# Redesigning a Minibinder Against an N-acetyltransferase from Isoptericola

Target sequence: MSSPADVDIHHDPEHGRYEARLPAPAGSPDGGAHAIGVLRYHREGDVVVIPSTVVIPEHRGHGVADALVHRALDDIAAAGATVRPDCWFVETWLRRHPDYQYLRWSE

Starting binder sequence: DEEREREFERLIARLDELYYAIYYGGLEEVYRELLEVRKEIKEFFRKNPPSSPEDARDYHDLVELYIFLIEEFERRIERRKRRRRRREAQ

Predicted starting complex, target first:
């Protein structure tokens, strides 16, 4: 149904989240894009902590969570920050992407 | 354990359906449904304390999904209020 090519990743820094959005379905009262997934984060100094990556069940299995993590980690790298993956999906993602391992915060 | 998994999957499916109600349904009814589901989730956790790291992960994901729906519901309400204020100001 949905694919990463159709998903727009929007960064909401005010609320510490990245949103995966799709166009509003026909007949939606409010119109506009619908968020079907979110990656939440907060900062502890220069460390970005990611405790949560959520995709609604109907849209799972189509790379949406991958797109959220990929975008967030690219932004973290560009900011010169590090990441602490407090969620299993991001931890697993980093293991699958060795080029991003250097972003991991270590004590 | 098998009954627990069926109860968990029912909660996931109900949250998935409620997501679409946030965009298409009546706001007052959706609010009542969100409160009902919150109670069901709390009761599920009381009856089924996590017994493994996998359970803890699944329960965390369920909570995060519910919070996501609450946030989307609040965003829809706020968008509707802003549209009404703009029309009344014209």
């Amino acid at each position: 149904m949905s694919s990463p090519a159709d998903v727009d990743i929007h960064h909401d820094p005010e609320h510490g989240r990245y949103e995966a959005r799709l166009p509003a379905p026909a007949g939606s009262p409010d119109g506009g894009a619908h968020a079907i997934g979110v990656l939440r984060y907060h900062r502890e100094g220069d460390v970005v902590v990611i405790p949560s990556t959520v995709v609604i069940p109907e849209h799972r299995g189509h790379g949406v969570a991958d797109a959220l993590v990929h975008r967030a980690l690219d932004d973290i790298a560009a900011a010169g920050a590090t990441v602490r993956p407090d969620c299993w999906f991001v931890e697993t993602w980093l293991r699958r992407h060795p080029d991003y391992q250097y972003l991991r915060w270590s004590e | 354990d098998e009954e627990r998994e069926r109860e968990f999957e029912r909660l996931i499916a109900r949250l998935d359906e409620l997501y679409y109600a946030i965009y298409y349904g009546g706001l007052e009814e959706v609010y009542r449904e969100l409160l009902e589901v919150r109670k069901e989730i709390k009761e599920f956790f009381r009856k089924n304390p996590p017994s493994s790291p996998e359970d803890a992960r699944d329960y965390h994901d369920l909570v995060e999904l519910y919070i996501f729906l609450i946030e989307e519901f609040e965003r829809r309400i706020e968008r509707r209020k802003r549209r009404r204020r703009r029309r009344e100001a014209q």

Structures and outcomes alike are computed, not measured: the effect of each sequence change was inferred from how a structure prediction model scored the interface.

## Trial 1: p.Tyr23Phe

The first trial made a single edit, p.Tyr23Phe, in helix 1 of the binder. It ranked level with the starting design, which stayed the working design. Tyr23 packed on the target's His34, and Phe23 did the same. The likely reason is that both side chains offer an aromatic ring, while the hydroxyl that was removed had no recorded partner here.

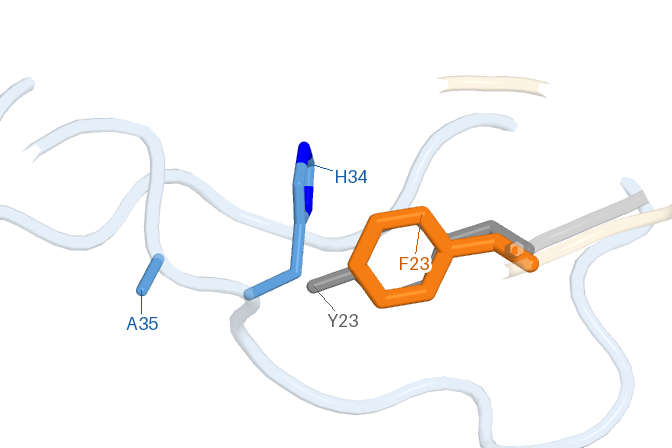
Close-up of p.Tyr23Phe, with the old side chain in gray, the new one in orange and the target's His34 and Ala35 in blue. Only one of the repeated predictions is pictured each time, with dashes for its possible hydrogen bonds; the text goes by what most predictions agree on, which may be fewer bonds.

## Trial 2: p.Tyr20His, p.Glu64Gly and p.Glu71Arg

This trial combined p.Tyr20His in helix 1 with p.Glu64Gly and p.Glu71Arg in helix 3. The triple variant was far inferior by the score and was dropped. Glu64 had formed a salt bridge with the target's Arg40 and a hydrogen bond with Ser52; Gly64 kept only slight contact with Val54. Glu71 had paired with the target's Arg17 and Arg40, whereas Arg71 sat near Arg17 with the same charge. His20 kept a hydrogen bond to Glu58 but lost the one to His59. Losing acidic groups opposite target arginines probably hurt, though the trial cannot divide the blame among its edits.

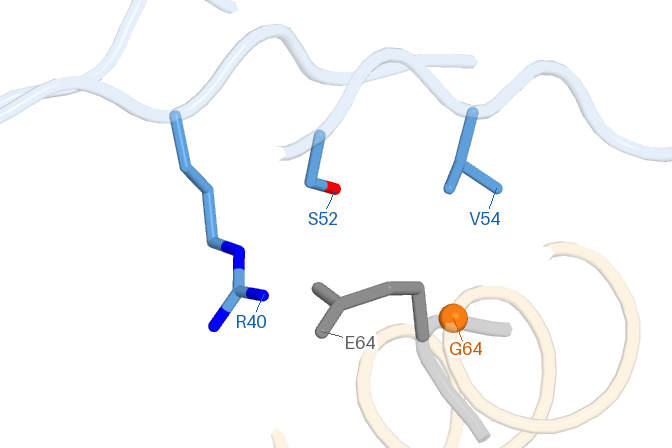
Close-up of p.Glu64Gly, with the target's Arg40, Ser52 and Val54.

## Trial 3: p.Glu72Val

Here one helix 3 residue changed, p.Glu72Val. The variant was superior by the score and became the working design, so Val72 was carried forward. The edit gave up a salt bridge between Glu72 and the target's Arg17, and Val72 made only glancing contact with Ala35. Elsewhere, the binder's Tyr23 gained a hydrogen bond to the backbone of Ala35, and Tyr24 shifted from Pro25 to Pro29 and His34. Tyr20 lost its hydrogen bond to His59. The salt bridge may have been dispensable because Glu71 still paired with Arg17.

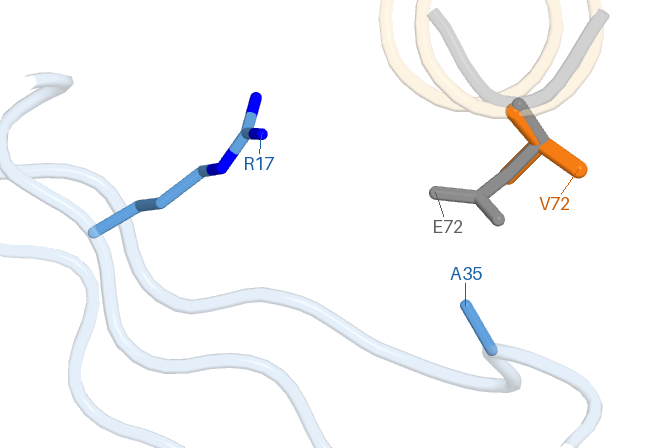
Close-up of p.Glu72Val, with the target's Arg17 and Ala35.

## Trial 4: p.Arg57Ala, p.Leu69Ala and p.Glu71Phe

Three helix 3 edits were tried together: p.Arg57Ala, p.Leu69Ala and p.Glu71Phe. The model rated the variant much less likely to bind, and the working design stood. Before the edits, Arg57 packed on the target's Trp88, Leu69 lightly touched Ile56, and Glu71 bridged Arg17 and Arg40. The model could not place the variant reliably, so its new contacts cannot be read. Phe71 has no charge to offer the two arginines, which may have contributed.

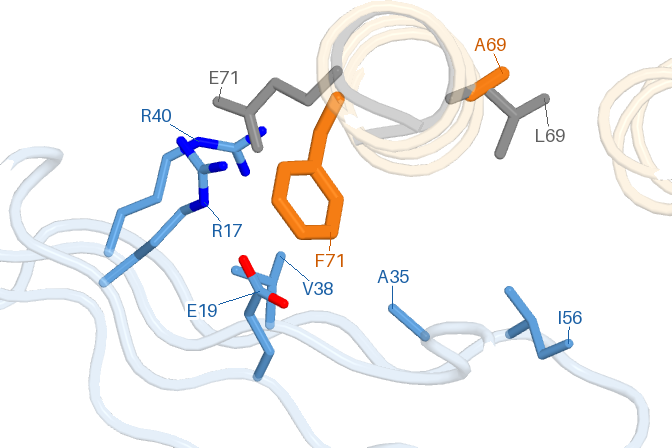
Close-up of p.Glu71Phe and p.Leu69Ala, with the target's Arg17, Glu19, Ala35, Val38, Arg40 and Ile56.

## Trial 5: p.Tyr23Phe

The edit p.Tyr23Phe was made again, now in the design carrying Val72. This time it ranked lower, and Tyr23 was kept. In this setting Tyr23 both packed on the target's His34 and made a hydrogen bond to the backbone of Ala35. Phe23 kept the packing but lost the hydrogen bond, and neighboring Tyr24 lost its packing on His34. The hydroxyl, which had no recorded partner in the starting design, now had one to lose; that plausibly explains why the same edit fared differently.

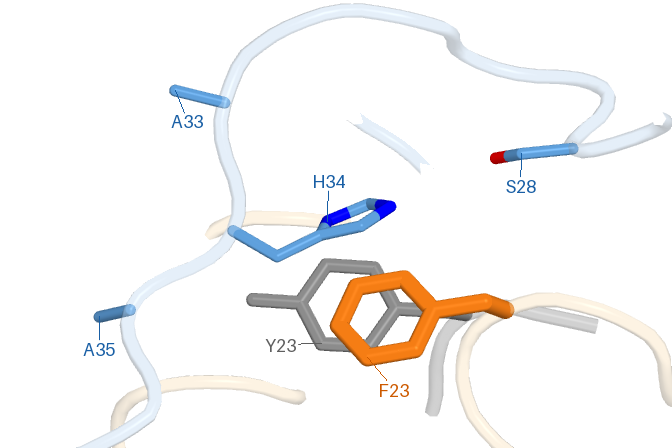
Close-up of p.Tyr23Phe in the design carrying Val72, with the target's Ser28, Ala33, His34 and Ala35.

## Trial 6: p.His60Lys, p.Leu65Gln and p.Glu71Tyr

Helix 3 received p.His60Lys, p.Leu65Gln and p.Glu71Tyr. Together they were predicted to be severely damaging, and none was kept. The binder's His60 had made a hydrogen bond to the backbone of the target's Pro51, Leu65 had packed on Val54, Ile56 and Pro57, and Glu71 had held its two arginines. No trustworthy placement emerged for the variant. Polar Gln65 probably suits that greasy patch poorly, but the share of each edit is unknown.

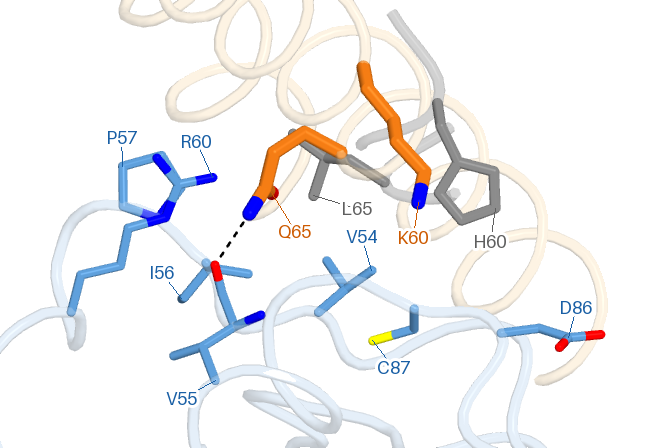
Close-up of p.Leu65Gln and p.His60Lys, with the target's Val54, Val55, Ile56, Pro57, Arg60, Asp86 and Cys87.

## Trial 7: p.Glu64Arg, p.Ile67Gln and p.Phe68Met

The next edits, also in helix 3, were p.Glu64Arg, p.Ile67Gln and p.Phe68Met. Predicted affinity fell sharply, and the working design was unchanged. Glu64 had bridged the target's Arg40, which Ile67 only brushed. Phe68 had packed across Ala35, Ile36, Gly37, Val38, Val54 and Ile56. The variant's position was too uncertain to reveal what replaced these contacts. A likely factor is charge, since Arg64 would face a target arginine.

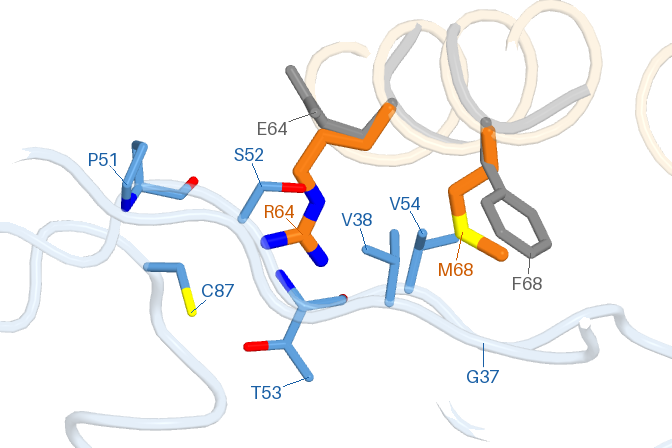
Close-up of p.Phe68Met and p.Glu64Arg, laid onto the earlier design's pose, with the target's Gly37, Val38, Pro51, Ser52, Thr53, Val54 and Cys87.

## Trial 8: p.Tyr23Leu and p.Asp61Pro

This pair joined p.Tyr23Leu in helix 1 to p.Asp61Pro in helix 3. It ranked far lower and was set aside. Leu23 still packed on the target's His34 but lost the hydrogen bond to the backbone of Ala35. Tyr19 stopped packing on Ala35, and Tyr24 exchanged Pro29 and His34 for Pro25. The binder's Arg79 gained a hydrogen bond to the backbone of Gly31. Residue 61 had no steady target contact before or after, so any harm from Pro61 would more likely come from proline's tendency to disrupt helices.

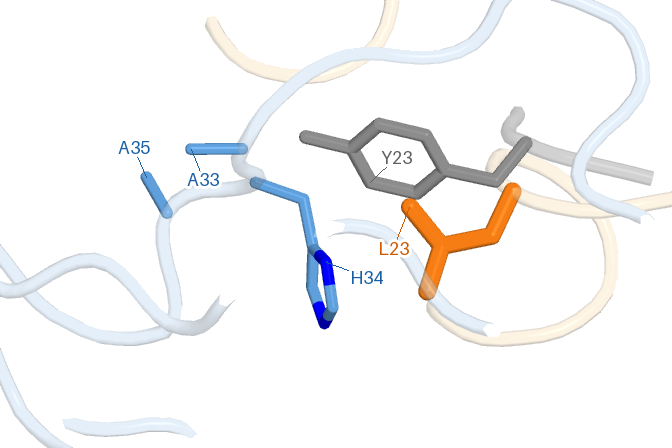
Close-up of p.Tyr23Leu, with the target's Ala33, His34 and Ala35.

## Trial 9: p.Glu64Asp

A single edit followed, p.Glu64Asp in helix 3. It was predicted to be tolerated, ranking about equal to the working design, which kept Glu64. Asp64 retained the hydrogen bond to the target's Ser52 and the packing on Val54, but lost the salt bridge with Arg40 and the packing on Ser52. Keeping an acidic group near Arg40 may be why the shorter side chain cost so little.

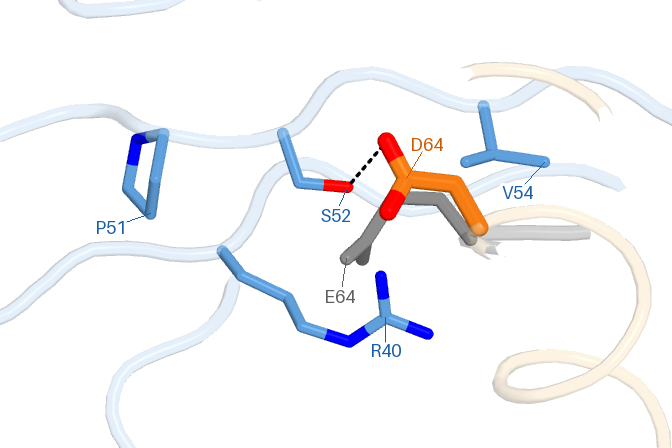
Close-up of p.Glu64Asp, with the target's Arg40, Pro51, Ser52 and Val54.

## Trial 10: p.Ile12Val and p.Arg79Leu

The edits were p.Ile12Val in helix 1 and p.Arg79Leu in helix 3. The pair made no real difference by the score, and neither edit was adopted. Val12 packed on the target's Pro57 just as Ile12 had, both being hydrophobic. Leu79 lost a salt bridge with Asp30, perhaps at little cost because the binder's Arg76 also paired with that residue.

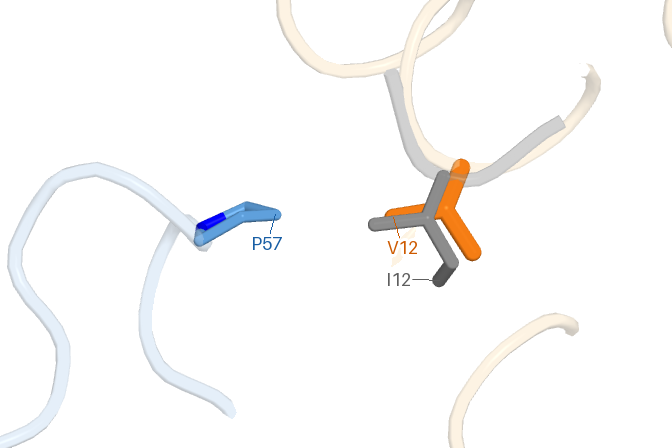
Close-up of p.Ile12Val, with the target's Pro57.

## Trial 11: p.His60Val and p.Arg76His

Two helix 3 residues changed, through p.His60Val and p.Arg76His. The variant was less likely to bind, by the model, and the working design remained. Val60 lost the hydrogen bond to the backbone of the target's Pro51. His76 no longer formed the salt bridge with Asp30 and made only marginal contact there. Both losses are plausible causes, since valine's side chain cannot hydrogen bond and histidine is a weaker positive partner than arginine; the trial does not separate them.

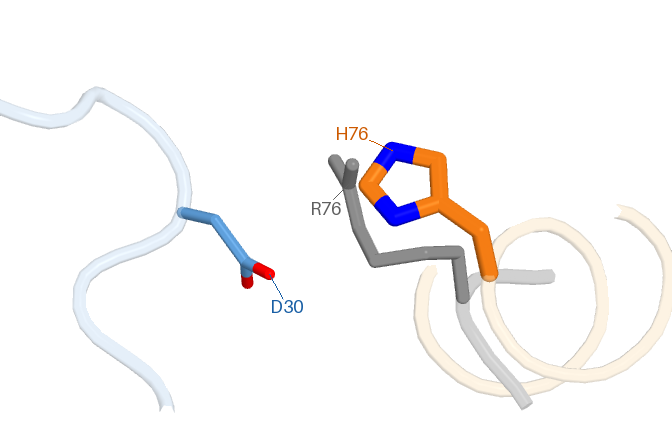
Close-up of p.Arg76His, with the target's Asp30.

## Trial 12: p.Asp16Asn and p.Ile67Arg

This trial paired p.Asp16Asn in helix 1 with p.Ile67Arg in helix 3. The combination was predicted to be advantageous, and both edits entered the working design. Asp16 had packed on the target's Pro57 while sitting near Glu58, another negative charge. Asn16 kept the packing and made a hydrogen bond to the backbone of Glu58. Arg67 packed on the target's Arg40 despite their matching charges. Relief of repulsion at Glu58 is a reasonable explanation, but the two edits were never tested apart.

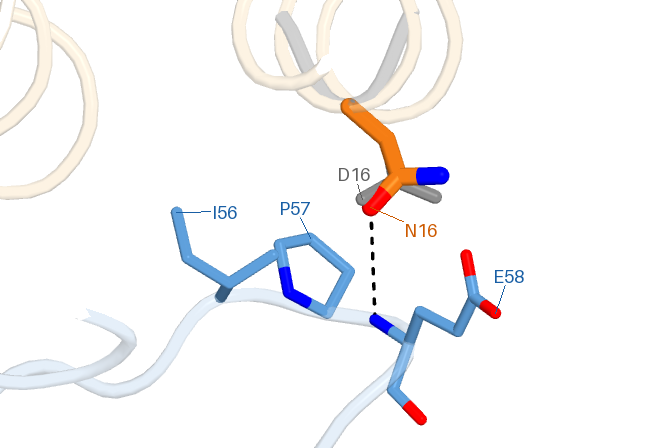
Close-up of p.Asp16Asn, with the target's Ile56, Pro57 and Glu58.

## Trial 13: p.Asp61Glu, p.Glu64Tyr and p.Glu71Lys

Helix 3 was edited at three places: p.Asp61Glu, p.Glu64Tyr and p.Glu71Lys. The result was far inferior by the score, and all three were discarded. In the working design, Asp61 bridged the target's Arg60, Glu64 bridged Arg40 and Glu71 bridged Arg17 and Arg40. The variant could not be positioned with confidence. Glu61 preserves the negative charge, so the loss of charge at 64 and its reversal at 71 are the likelier problems.

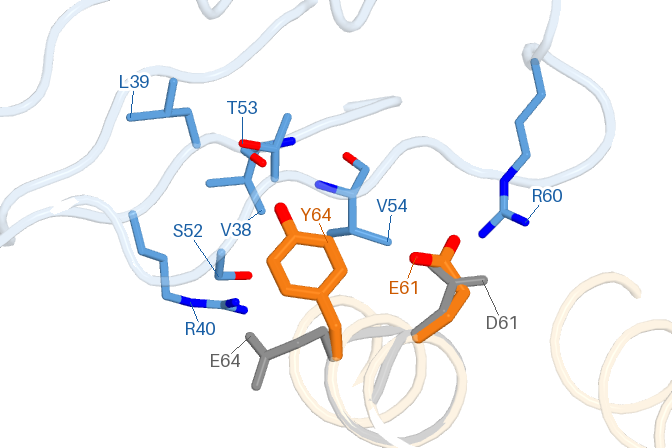
Close-up of p.Glu64Tyr and p.Asp61Glu, laid onto the earlier design's pose, with the target's Val38, Leu39, Arg40, Ser52, Thr53, Val54 and Arg60.

## Trial 14: p.Asn16Phe, p.Tyr23Leu and p.Leu65Phe

The edits were p.Asn16Phe and p.Tyr23Leu in helix 1, with p.Leu65Phe in helix 3. Predicted affinity dropped steeply, and the working design was retained. Asn16 and Tyr23 had each made a hydrogen bond to the target's backbone, at Glu58 and Ala35 respectively, and neither replacement side chain can do so. Leu65 had packed on Val54, Ile56 and Pro57, where a bulkier ring may fit less well. With no dependable pose, these remain possibilities.

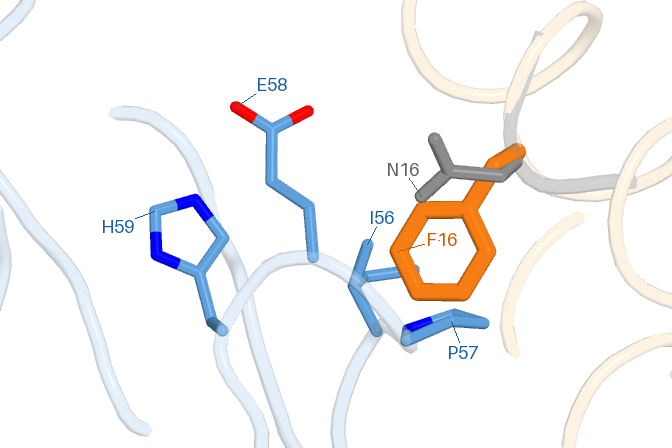
Close-up of p.Asn16Phe, laid onto the earlier design's pose, with the target's Ile56, Pro57, Glu58 and His59.

## Trial 15: p.His60Ser, p.Phe68Thr and p.Glu71Trp

Another helix 3 trio was p.His60Ser, p.Phe68Thr and p.Glu71Trp. It ranked far below the working design and went no further. The edits replaced the residue bonded to the backbone of the target's Pro51, the broad hydrophobic contact of Phe68 and the acidic partner of Arg17 and Arg40. The model gave no clear view of the new interface. Thr68 is smaller and more polar than phenylalanine, so it probably covers the hydrophobic surface less well.

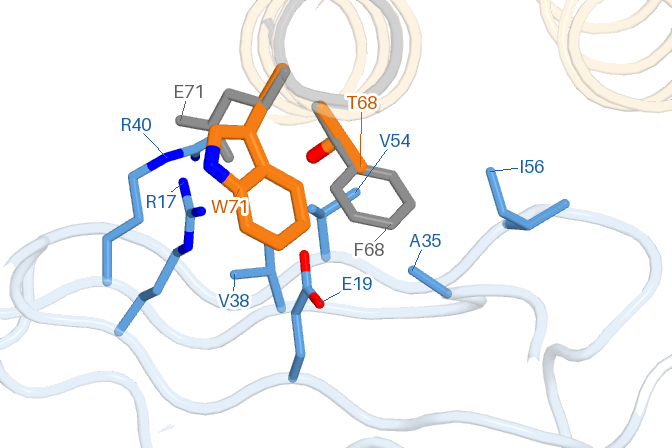
Close-up of p.Phe68Thr and p.Glu71Trp, laid onto the earlier design's pose, with the target's Arg17, Glu19, Ala35, Val38, Arg40, Val54 and Ile56.

## Trial 16: p.Asn16Leu

Only helix 1 changed here, by p.Asn16Leu. The edit was predicted to be strongly damaging, and Asn16 stayed. Leu16 only grazed the target's Ile56, Pro57 and Glu58, and lost the hydrogen bond to the backbone of Glu58. Nearby, Ile12 lost its packing on Pro57 and Leu65 its packing on Ile56. Because this edit stood alone, the drop belongs to it; a nonpolar side chain beside charged Glu58 is a probable cause.

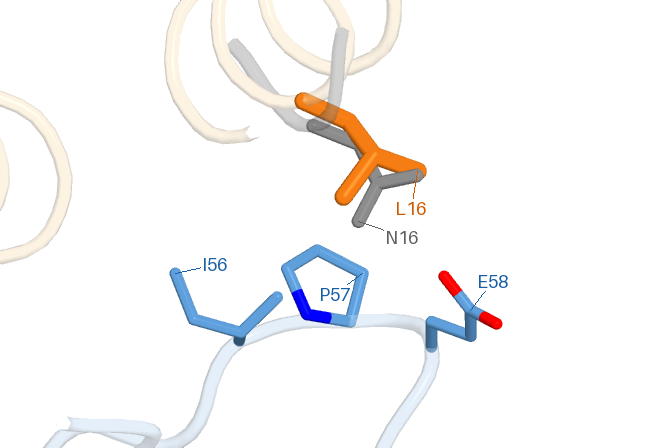
Close-up of p.Asn16Leu, with the target's Ile56, Pro57 and Glu58.

## Trial 17: p.Phe8Tyr, p.Ile12Leu and p.Tyr19His

Three helix 1 edits came together: p.Phe8Tyr, p.Ile12Leu and p.Tyr19His. The variant ranked higher, and all three were carried into the working design. Residue 8 had no steady target contact before or after, and Leu12 packed on the target's Pro57 as Ile12 had. His19 kept the hydrogen bond to the backbone of Ala35 and the packing on Ile56, but not the packing on Ala35. Asn16 gained packing on Glu58, while Tyr20 lost its contacts there. These mixed changes do not clearly explain the gain.

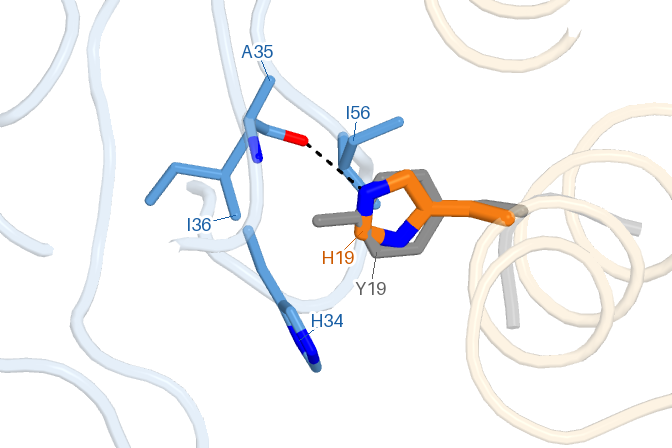
Close-up of p.Tyr19His, with the target's His34, Ala35, Ile36 and Ile56.

## The Final Design

The best design overall was the one from Trial 17, predicted to be far superior to the start. It carries p.Phe8Tyr, p.Ile12Leu, p.Asp16Asn, p.Tyr19His, p.Ile67Arg and p.Glu72Val.

Final binder sequence: DEEREREYERLLARLNELHYAIYYGGLEEVYRELLEVRKEIKEFFRKNPPSSPEDARDYHDLVELYRFLIEVFERRIERRKRRRRRREAQ

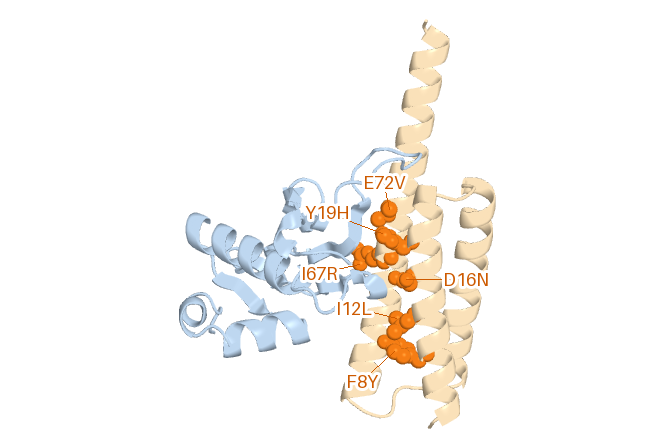
The whole final complex, with the target in pale blue, the binder in pale orange and the side chains that differ from the start as orange spheres.

## What This Target Wants from a Binder

The predictions favor acidic side chains in helix 3 facing the target's arginines. Glu64 tolerated aspartate, while glycine, arginine and tyrosine appeared only in combinations that failed badly. Every replacement of Glu71 did too, so its importance is likely but not isolated. Not every acid is needed: valine was better than glutamate at position 72.

Between these charges, the predictions favor hydrophobic residues at Leu65 and Phe68, against the patch that includes the target's Val54 and Ile56. The evidence again comes from grouped edits. Position 12 needs a modest hydrophobic side chain against Pro57; isoleucine, valine and leucine all kept that contact.

In helix 1, position 16 favors polar, uncharged asparagine beside Glu58. Leucine there was strongly damaging on its own, and aspartate brought a like charge. Tyr23 is best kept once its hydroxyl reaches the backbone of Ala35, although phenylalanine was neutral before that bond appeared.

At the edges, His60 and Arg76 seem worth keeping for their contacts with Pro51 and Asp30, though neither was tested alone. Above all, the predictions advise against placing positive or bulky uncharged side chains where Glu64 and Glu71 meet the arginines, and against proline within helix 3.